User: The target is the short-chain dehydrogenase/reductase ABA4, from Dikarya.

Target sequence: MAPSFTDKTILITGAGSGIGRATAIKLASLGVILLLSDINLKSAIETHTFCMFHAHHNTAAVDVSNSEECNSYIQEMISKGYTINHVFNCAGINPTAMPITEITDEYWDKLINTNLKGTFNITRAITPHLSSGSSIVNVSSVCGIVPVSHYSVYCATKYAVIGFSKCMALELGPRGIRTNVVAPGYINTPTNASVVEGEEAVRRMEGTVAMGRLGLPEEVADVVGFLMSDEARYVNGSVVEVNGGMNH

Starting minibinder: MELSVEFIEEKEYKSEESGKIYLAHIVKKGDIYFAFLYIAGDLNVIFSEESSKEAAEEWNKENVK

The predicted pose of the binder on its target:
């Protein structure tokens, strides 16, 4: 049941794949209007075509690391008459293992500017247009809670998203705007886990999870939907781990 | 400058040869037209960038299998 989503408009970055795509598809099935963006326009359009009631949604190509582009995007959505109720900052890039002596400035900049600054850019641009009852959900990771060797920059971005989000919860709370974080663990996306690493490597990953399997993007999407709903009306500044029981 | 796209056409095609139902979209951004074509219920999408609506329509029709 989702009466809290009747006539709601939800903005999703990173909507072209993975958790962002799954969240878009789930929320569309509940009758919301979606503002979908991704740096890859083709992928965002694909997500749009998969969503129920697709005539109501909007799709754009947006690089969240570019503050001027984020400002222009939000201005365009406001000028088109959308009243944005919820924001899912899902745009981000996955790390590769990188020892400290191999980390280049380019690698550093790409992770910082997408995973951290991208959340900031969208949040800063949209906050003047949010009203009481609105919410923001940001994406951290298990890597935002526990350190992982050779993932220093990625972990830094995901830890920082938590700190930033808790500050937004305090600052925006008096306006009736909630800010929360999902921290996914190992999530099986269609792109590469079993193809790149092999089925045996995936089984070893599954062995480190109490539930004995990787999560699905749809399982993270379910938590995001809850955090945006009226049932989460007193949940503000929380970090919700979605990891099947990873020991940390 | 507008960052969003405009869906300007949506059609269904039934392949006479396979009997499959294809969904076809034409999407515009600025002067570029995108043709998207996929089988209903299948997430495998094929795609082309074209310089006109007519070219995008032709591409979609030509790729119904």
């Amino acid at each position: 049941m989702a009466p809290s989503f009747t006539d709601k408009t939800i903005l999703i970055t990173g909507a072209g794949s993975g958790i962002g795509r799954a969240t878009a598809i789930k929320l569309a099935s509940l009758g919301v209007i979606l503002l979908l963006s991704d740096i890859n326009l083709k992928s965002a359009i694909e997500t749009h075509t998969f969503c129920m009631f697709h005539a109501h949604h909007n799709t754009a190509a947006v690089d969240v690391s570019n503050s001027e582009e984020c400002n222009s995007y939000i201005q365009e959505m406001i000028s088109k008459g959308y009243t944005i109720n919820h924001v899912f900052n899902c745009a981000g890039i996955n790390p590769t293992a990188m020892p400290i002596t191999e980390i280049t400035d380019e690698y550093w900049d790409k992770l910082i500017n997408t995973n951290l600054k991208g959340t900031f850019n969208i949040t800063r641009a949209i906050t003047p247009h949010l009203s009481s009852g609105s919410s923001i959900v940001n994406v951290s990771s298990v890597c935002g809670i526990v350190p992982v060797s050779h993932y220093s920059v990625y972990c830094a971005t995901k830890y920082a998203v938590i700190g930033f989000s808790k500050c937004m919860a305090l600052e925006l709370g008096p306006r009736g705007i909630r800010t929360n974080v999902v921290a996914p663990g190992y999530i099986n996306t269609p792109t590469n886990a079993s193809v790149v690493e092999g089925e045996e490597a995936v089984r070893r990953m599954e062995g480190t999870v109490a539930m004995g399997r990787l999560g699905l993007p749809e399982e993270v999407a379910d938590v995001v939907g809850f955090l945006m709903s009226d049932e989460a009306r007193y949940v503000n500044g929380s970090v919700v781990e979605v990891n099947g029981g990873m020991n940390h | 400058m507008e960052l969003s796209v405009e869906f300007i056409e949506e059609k269904e095609y039934k392949s006479e040869e396979s009997g499959k139902i294809y969904l076809a979209h034409i999407v515009k951004k600025g002067d570029i037209y995108f043709a998207f074509l996929y089988i209903a219920g299948d997430l495998n999408v094929i795609f082309s960038e074209e310089s006109s609506k007519e070219a995008a329509e032709e591409w979609n029709k030509e790729n119904v299998k």

All structures and binding effects here are model predictions, with no assay behind them.

How does mutating the binder from S to G at position 4 fare against this starting template?

Advisor: It is predicted to fare worse. Binder S4 rests against target A60 and hydrogen-bonds to E76, whereas the mutant has no reliable placement. Losing the hydroxyl and loosening the loop may both matter.

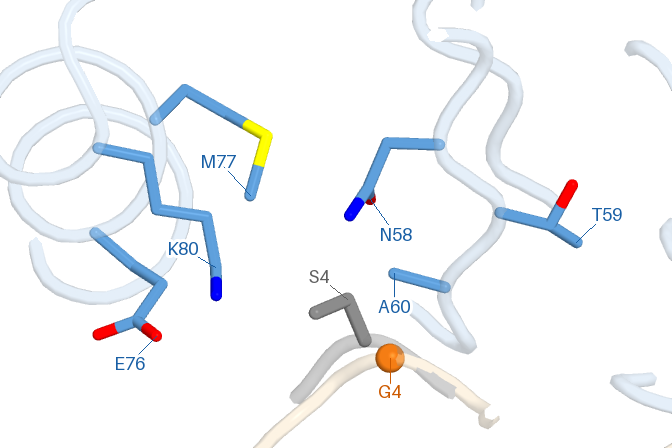
S to G at position 4 near target A60 and E76, with the old side chain gray, the new orange and target residues blue. The close-ups each come from a single predicted structure, whose polar contacts are dashed; the text follows the consensus of the predictions, so the two can differ.

User: Combining V to F at position 27 with Y to H at position 38 would impair recognition. True?

Advisor: Not true; predicted recognition improves greatly, and this becomes the template. On the binder's second strand, V27 reaches only target I45, while F27 spans I45, H48 and T49. Binder H38 loses tyrosine's hydrogen bond to the target's T49 backbone but touches both T49 and F50. Binder F7 shifts to target F53. This design alone cannot apportion the credit.

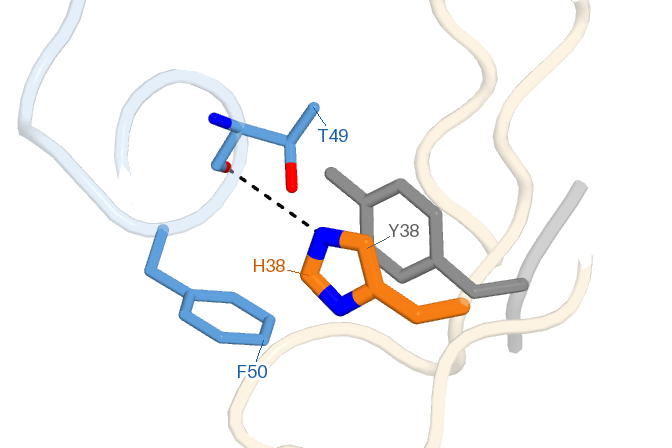
Y to H at position 38, beside target T49 and F50.

User: Tag the reversal, F to V at position 27: better, worse or tie.

Advisor: Worse, as modelled. Valine keeps target I45 but gives up H48 and T49. Binder F7 returns to those two, apparently without compensating, so F27 stays.

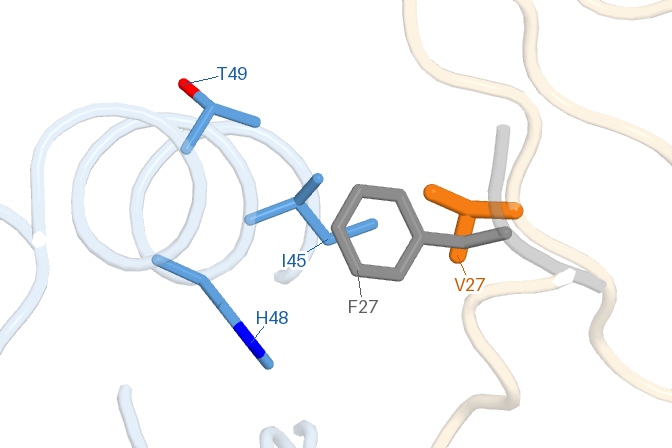
F to V at position 27, beside target I45, H48 and T49.

User: How does V to L at position 5 compare with the template?

Advisor: It is expected to fare worse. Both loop residues contact target L41, I45 and T59 and bond to T59's backbone. The contacts don't explain the loss; perhaps leucine's shape fits less well.

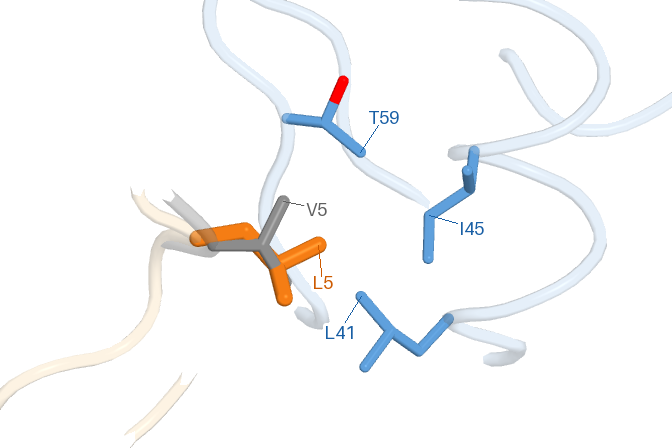
V to L at position 5, among target L41, I45 and T59.

User: E to D at position 2 would impair recognition. True?

Advisor: Not true; predicted recognition stays about steady, and the template is kept. The shorter acid loses the salt bridge to target K80 and remains near the like-charged E76, suggesting that this loop's bridge adds little.

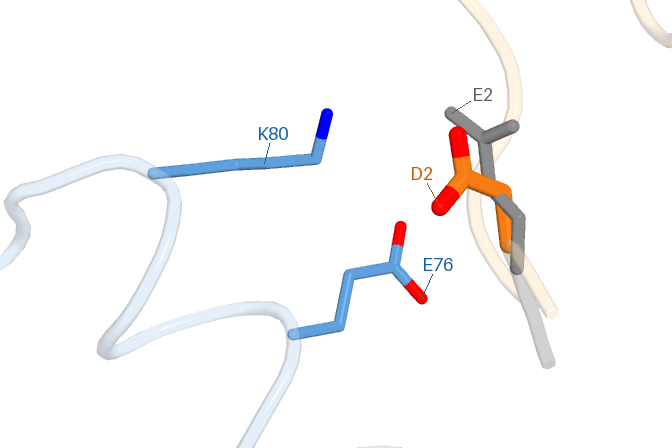
E to D at position 2, near target E76 and K80.

User: Better, worse or tie for S to K at position 4 with H to E at position 25?

Advisor: Predicted to be far worse. In the template, S4 hydrogen-bonds to target N58 and E76, and binder H25, on the second strand, lies against target T49. This design cannot be placed with confidence, and either new charge could be responsible.

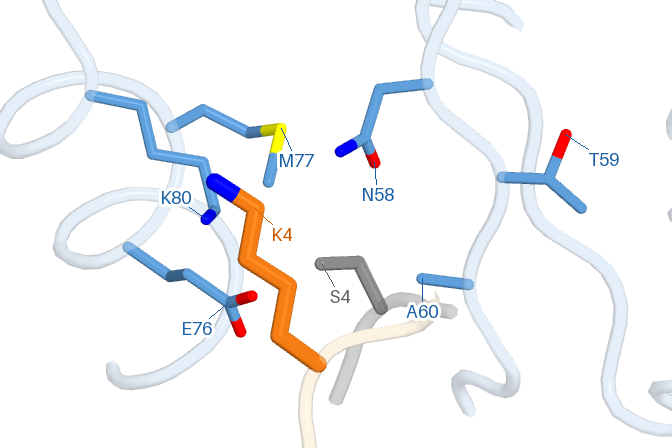
S to K at position 4, overlaid on the template's pose near target N58, A60 and E76.

User: How does F to W at position 36 fare?

Advisor: Worse, by prediction. Either ring, on the binder's third strand, covers target helix residues K42, I45, E46 and T49, and binder E49 even gains a salt bridge to target K42. The contacts leave the decline unexplained, though tryptophan may be too bulky.

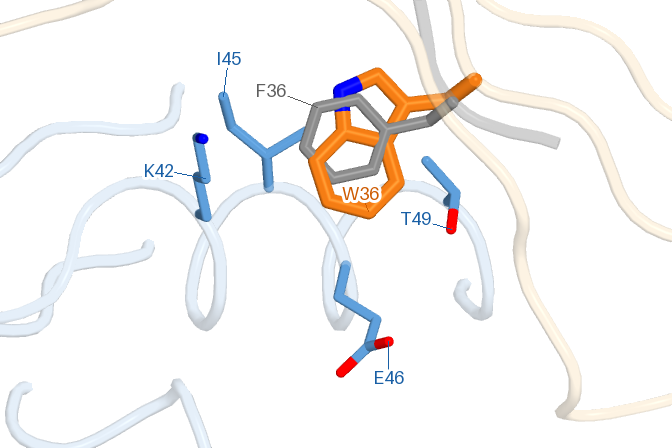
F to W at position 36, against target K42, I45, E46 and T49.

User: L to P at position 3 would impair recognition. True?

Advisor: True, predicted recognition suffers greatly. Binder L3 lies against target S72 and Y73, its backbone bonding to A61 and E76. Proline keeps the A61 bond but loses the E76 bond, plausibly because it lacks an amide hydrogen. The S72 contact also goes, as does binder S4's bond to target N58.

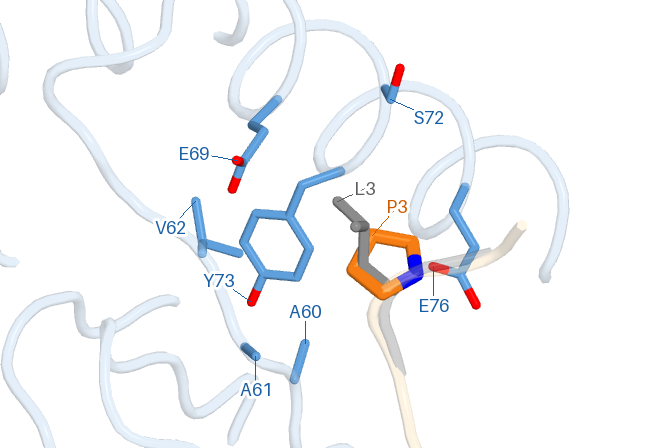
L to P at position 3, near target A61, S72, Y73 and E76.

User: Tag L to F at position 3 with F to I at position 36: better, worse or tie.

Advisor: Far worse, as computed. Binder F3 keeps leucine's backbone bonds and adds contact with target E69 and E76, but binder S4 leaves target A60. Binder I36 retains target I45 and T49 while losing K42 and E46. Either mutation could carry the cost.

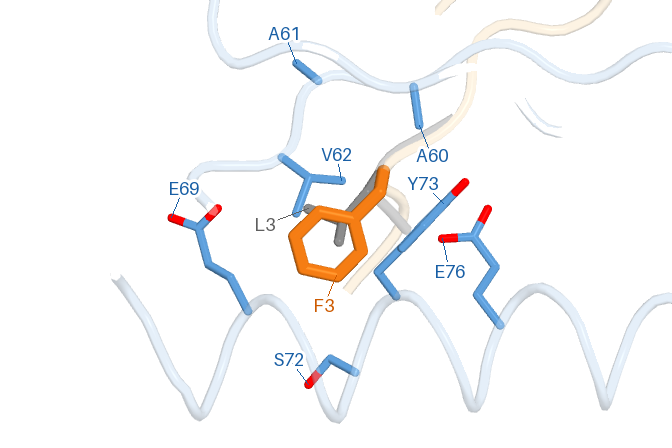
L to F at position 3, near target E69, S72, Y73 and E76.

User: How does V to E at position 5 fare?

Advisor: It is predicted to fare far worse, with no dependable pose. Valine nestles against target L41 and I45, where burying a charge would probably be costly.

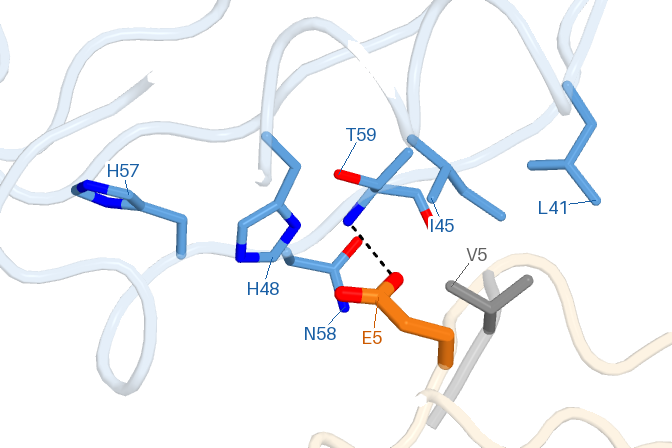
V to E at position 5, near target L41, I45 and T59.

User: V to Y at position 5 with F to V at position 27 would impair recognition. True?

Advisor: True, and severely in the model, which finds no convincing arrangement. Both template residues touch target I45. Valine at binder position 27 is already unfavorable alone; the larger drop here suggests that tyrosine also crowds the site at position 5.

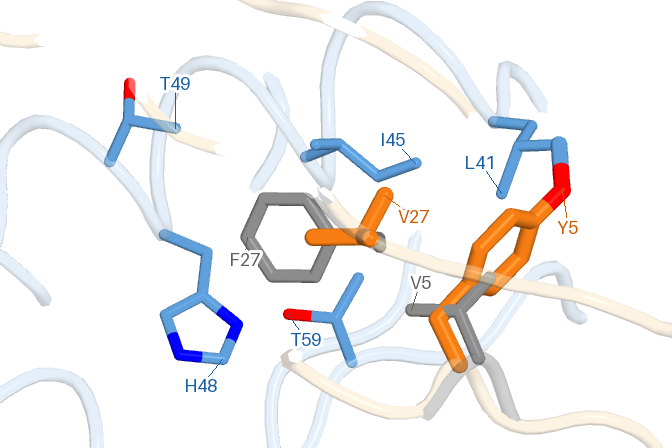
V to Y at position 5 and F to V at position 27, near target L41, I45, H48, T49 and T59.

User: Better, worse or tie for F to M at position 34?

Advisor: Far worse, by prediction, and the binder's placement becomes uncertain. F34, on its third strand, only grazes target L41 and I45, too little to explain this. The ring might instead support the binder's own fold.

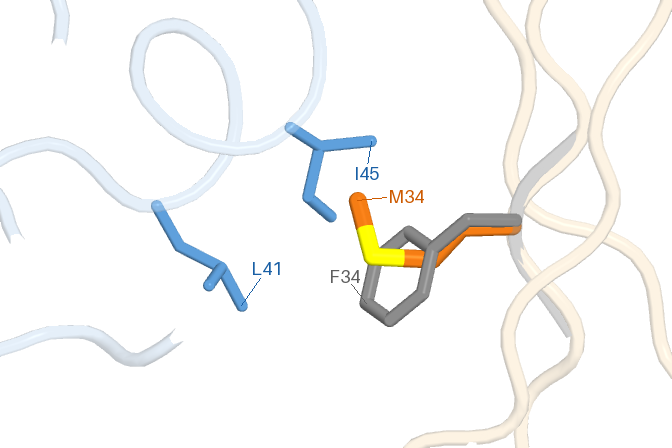
F to M at position 34, overlaid on the template's pose near target L41 and I45.

User: How does F to N at position 47 fare?

Advisor: It is predicted to fare better and becomes the template. On the fourth strand, phenylalanine simply leans on target K42, while asparagine adds a hydrogen bond. Binder F34 and E49 now meet that lysine too, E49 through a salt bridge. Polar surroundings probably suit its charged tip.

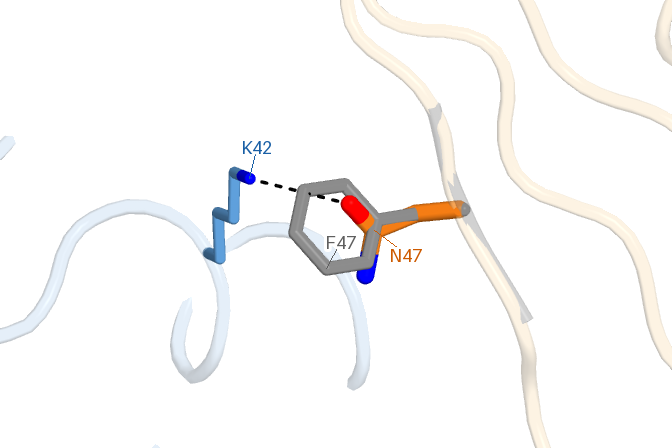
F to N at position 47, beside target K42.

User: V to M at position 5 would impair recognition. True?

Advisor: True, modelled recognition falls sharply. Methionine keeps valine's contacts with target L41, I45 and T59, including the backbone bond, so these offer no explanation. Compact, branched valine may better hold the extended backbone shape for that bond.

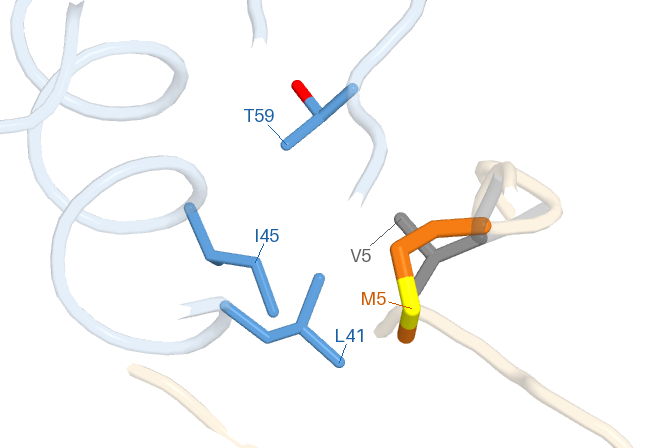
V to M at position 5, among target L41, I45 and T59.

User: Tag V to A at position 45: better, worse or tie.

Advisor: Better, as predicted, and this is the new template. Alanine keeps valine's contacts with target E46 and F50, while binder L43 newly reaches target I25. The smaller side chain may let this loop settle closer.

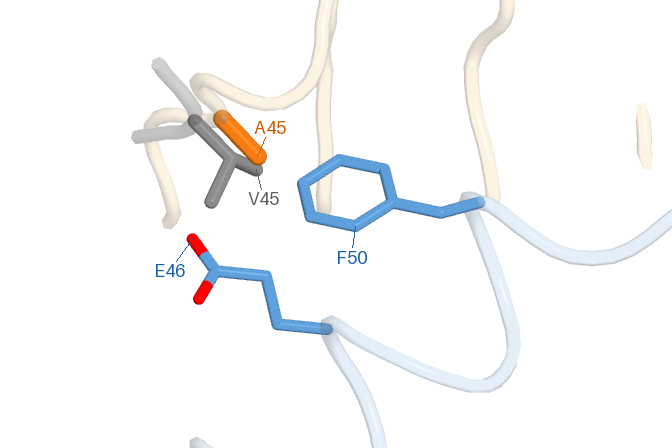
V to A at position 45, beside target E46 and F50.

User: How does F to Y at position 36 fare?

Advisor: About equally in the model, so F36 stays. Tyrosine covers the same target residues and adds a hydrogen bond to K42's backbone. However, binder N47 loses its bond to that lysine and binder F34 its contact, perhaps cancelling the gain.

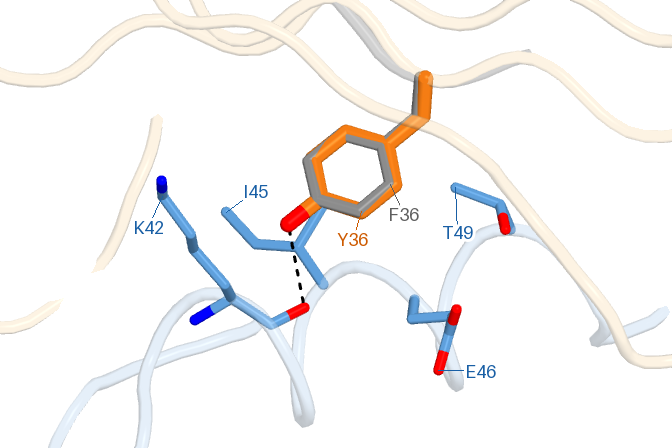
F to Y at position 36, against target K42, I45, E46 and T49.

User: F to I at position 36, on its own, would impair recognition. True?

Advisor: True, predicted recognition is impaired. Isoleucine touches target I45 and T49 but not K42 or E46, and binder N47 switches its hydrogen bond from target K42 to E46. A flat ring seems to cover this helix better.

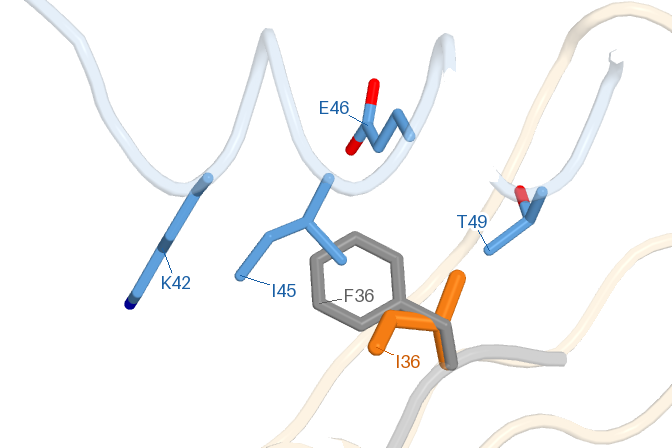
F to I at position 36, near target K42, I45, E46 and T49.

User: Better, worse or tie for E to D at position 49?

Advisor: A predicted tie, leaving the template unchanged. On the fourth strand, aspartate no longer rests against target K42 but keeps the salt bridge, suggesting that charge matters more than length.

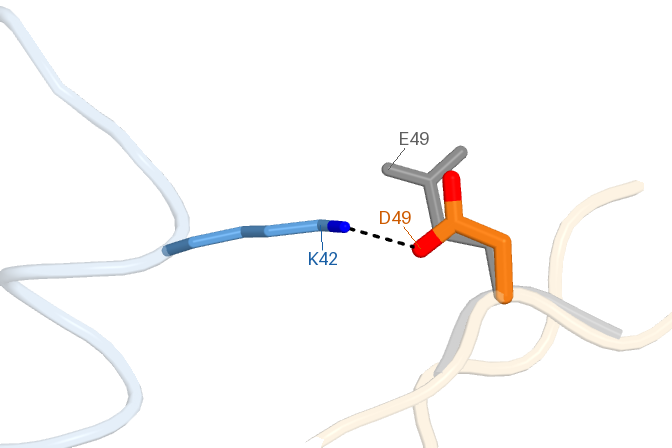
E to D at position 49, beside target K42.

User: Which design is best overall, and what does this target want?

Advisor: The best carries V to F at position 27, Y to H at position 38, V to A at position 45 and F to N at position 47. It is predicted to bind far better than the start, with a confidently modelled interface.

Its sequence: MELSVEFIEEKEYKSEESGKIYLAHIFKKGDIYFAFLHIAGDLNAINSEESSKEAAEEWNKENVK

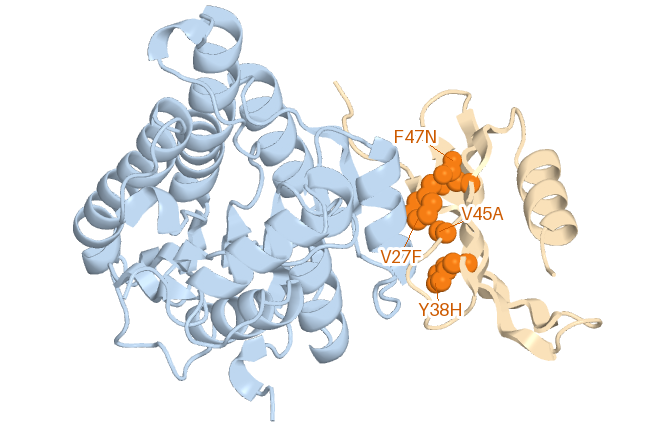
The whole complex, with the target pale blue, the binder pale orange and side chains differing from the start as orange spheres.

The predictions favor aromatic rings over the target helix bearing I45 and T49: phenylalanine at binder position 27 and phenylalanine or tyrosine at 36, with F34 retained. Binder H38 belongs to the best design, though its separate contribution is uncertain. They also favor keeping binder L3, S4 and V5, whose backbones bond to target A61, E76 and T59. Small alanine suits binder position 45, while asparagine at 47 and an acid at 49 complement target K42.

On the binder, they disfavor proline at 3, glycine at 4, larger or charged residues at 5, valine at 27, methionine at 34, and tryptophan or isoleucine at 36.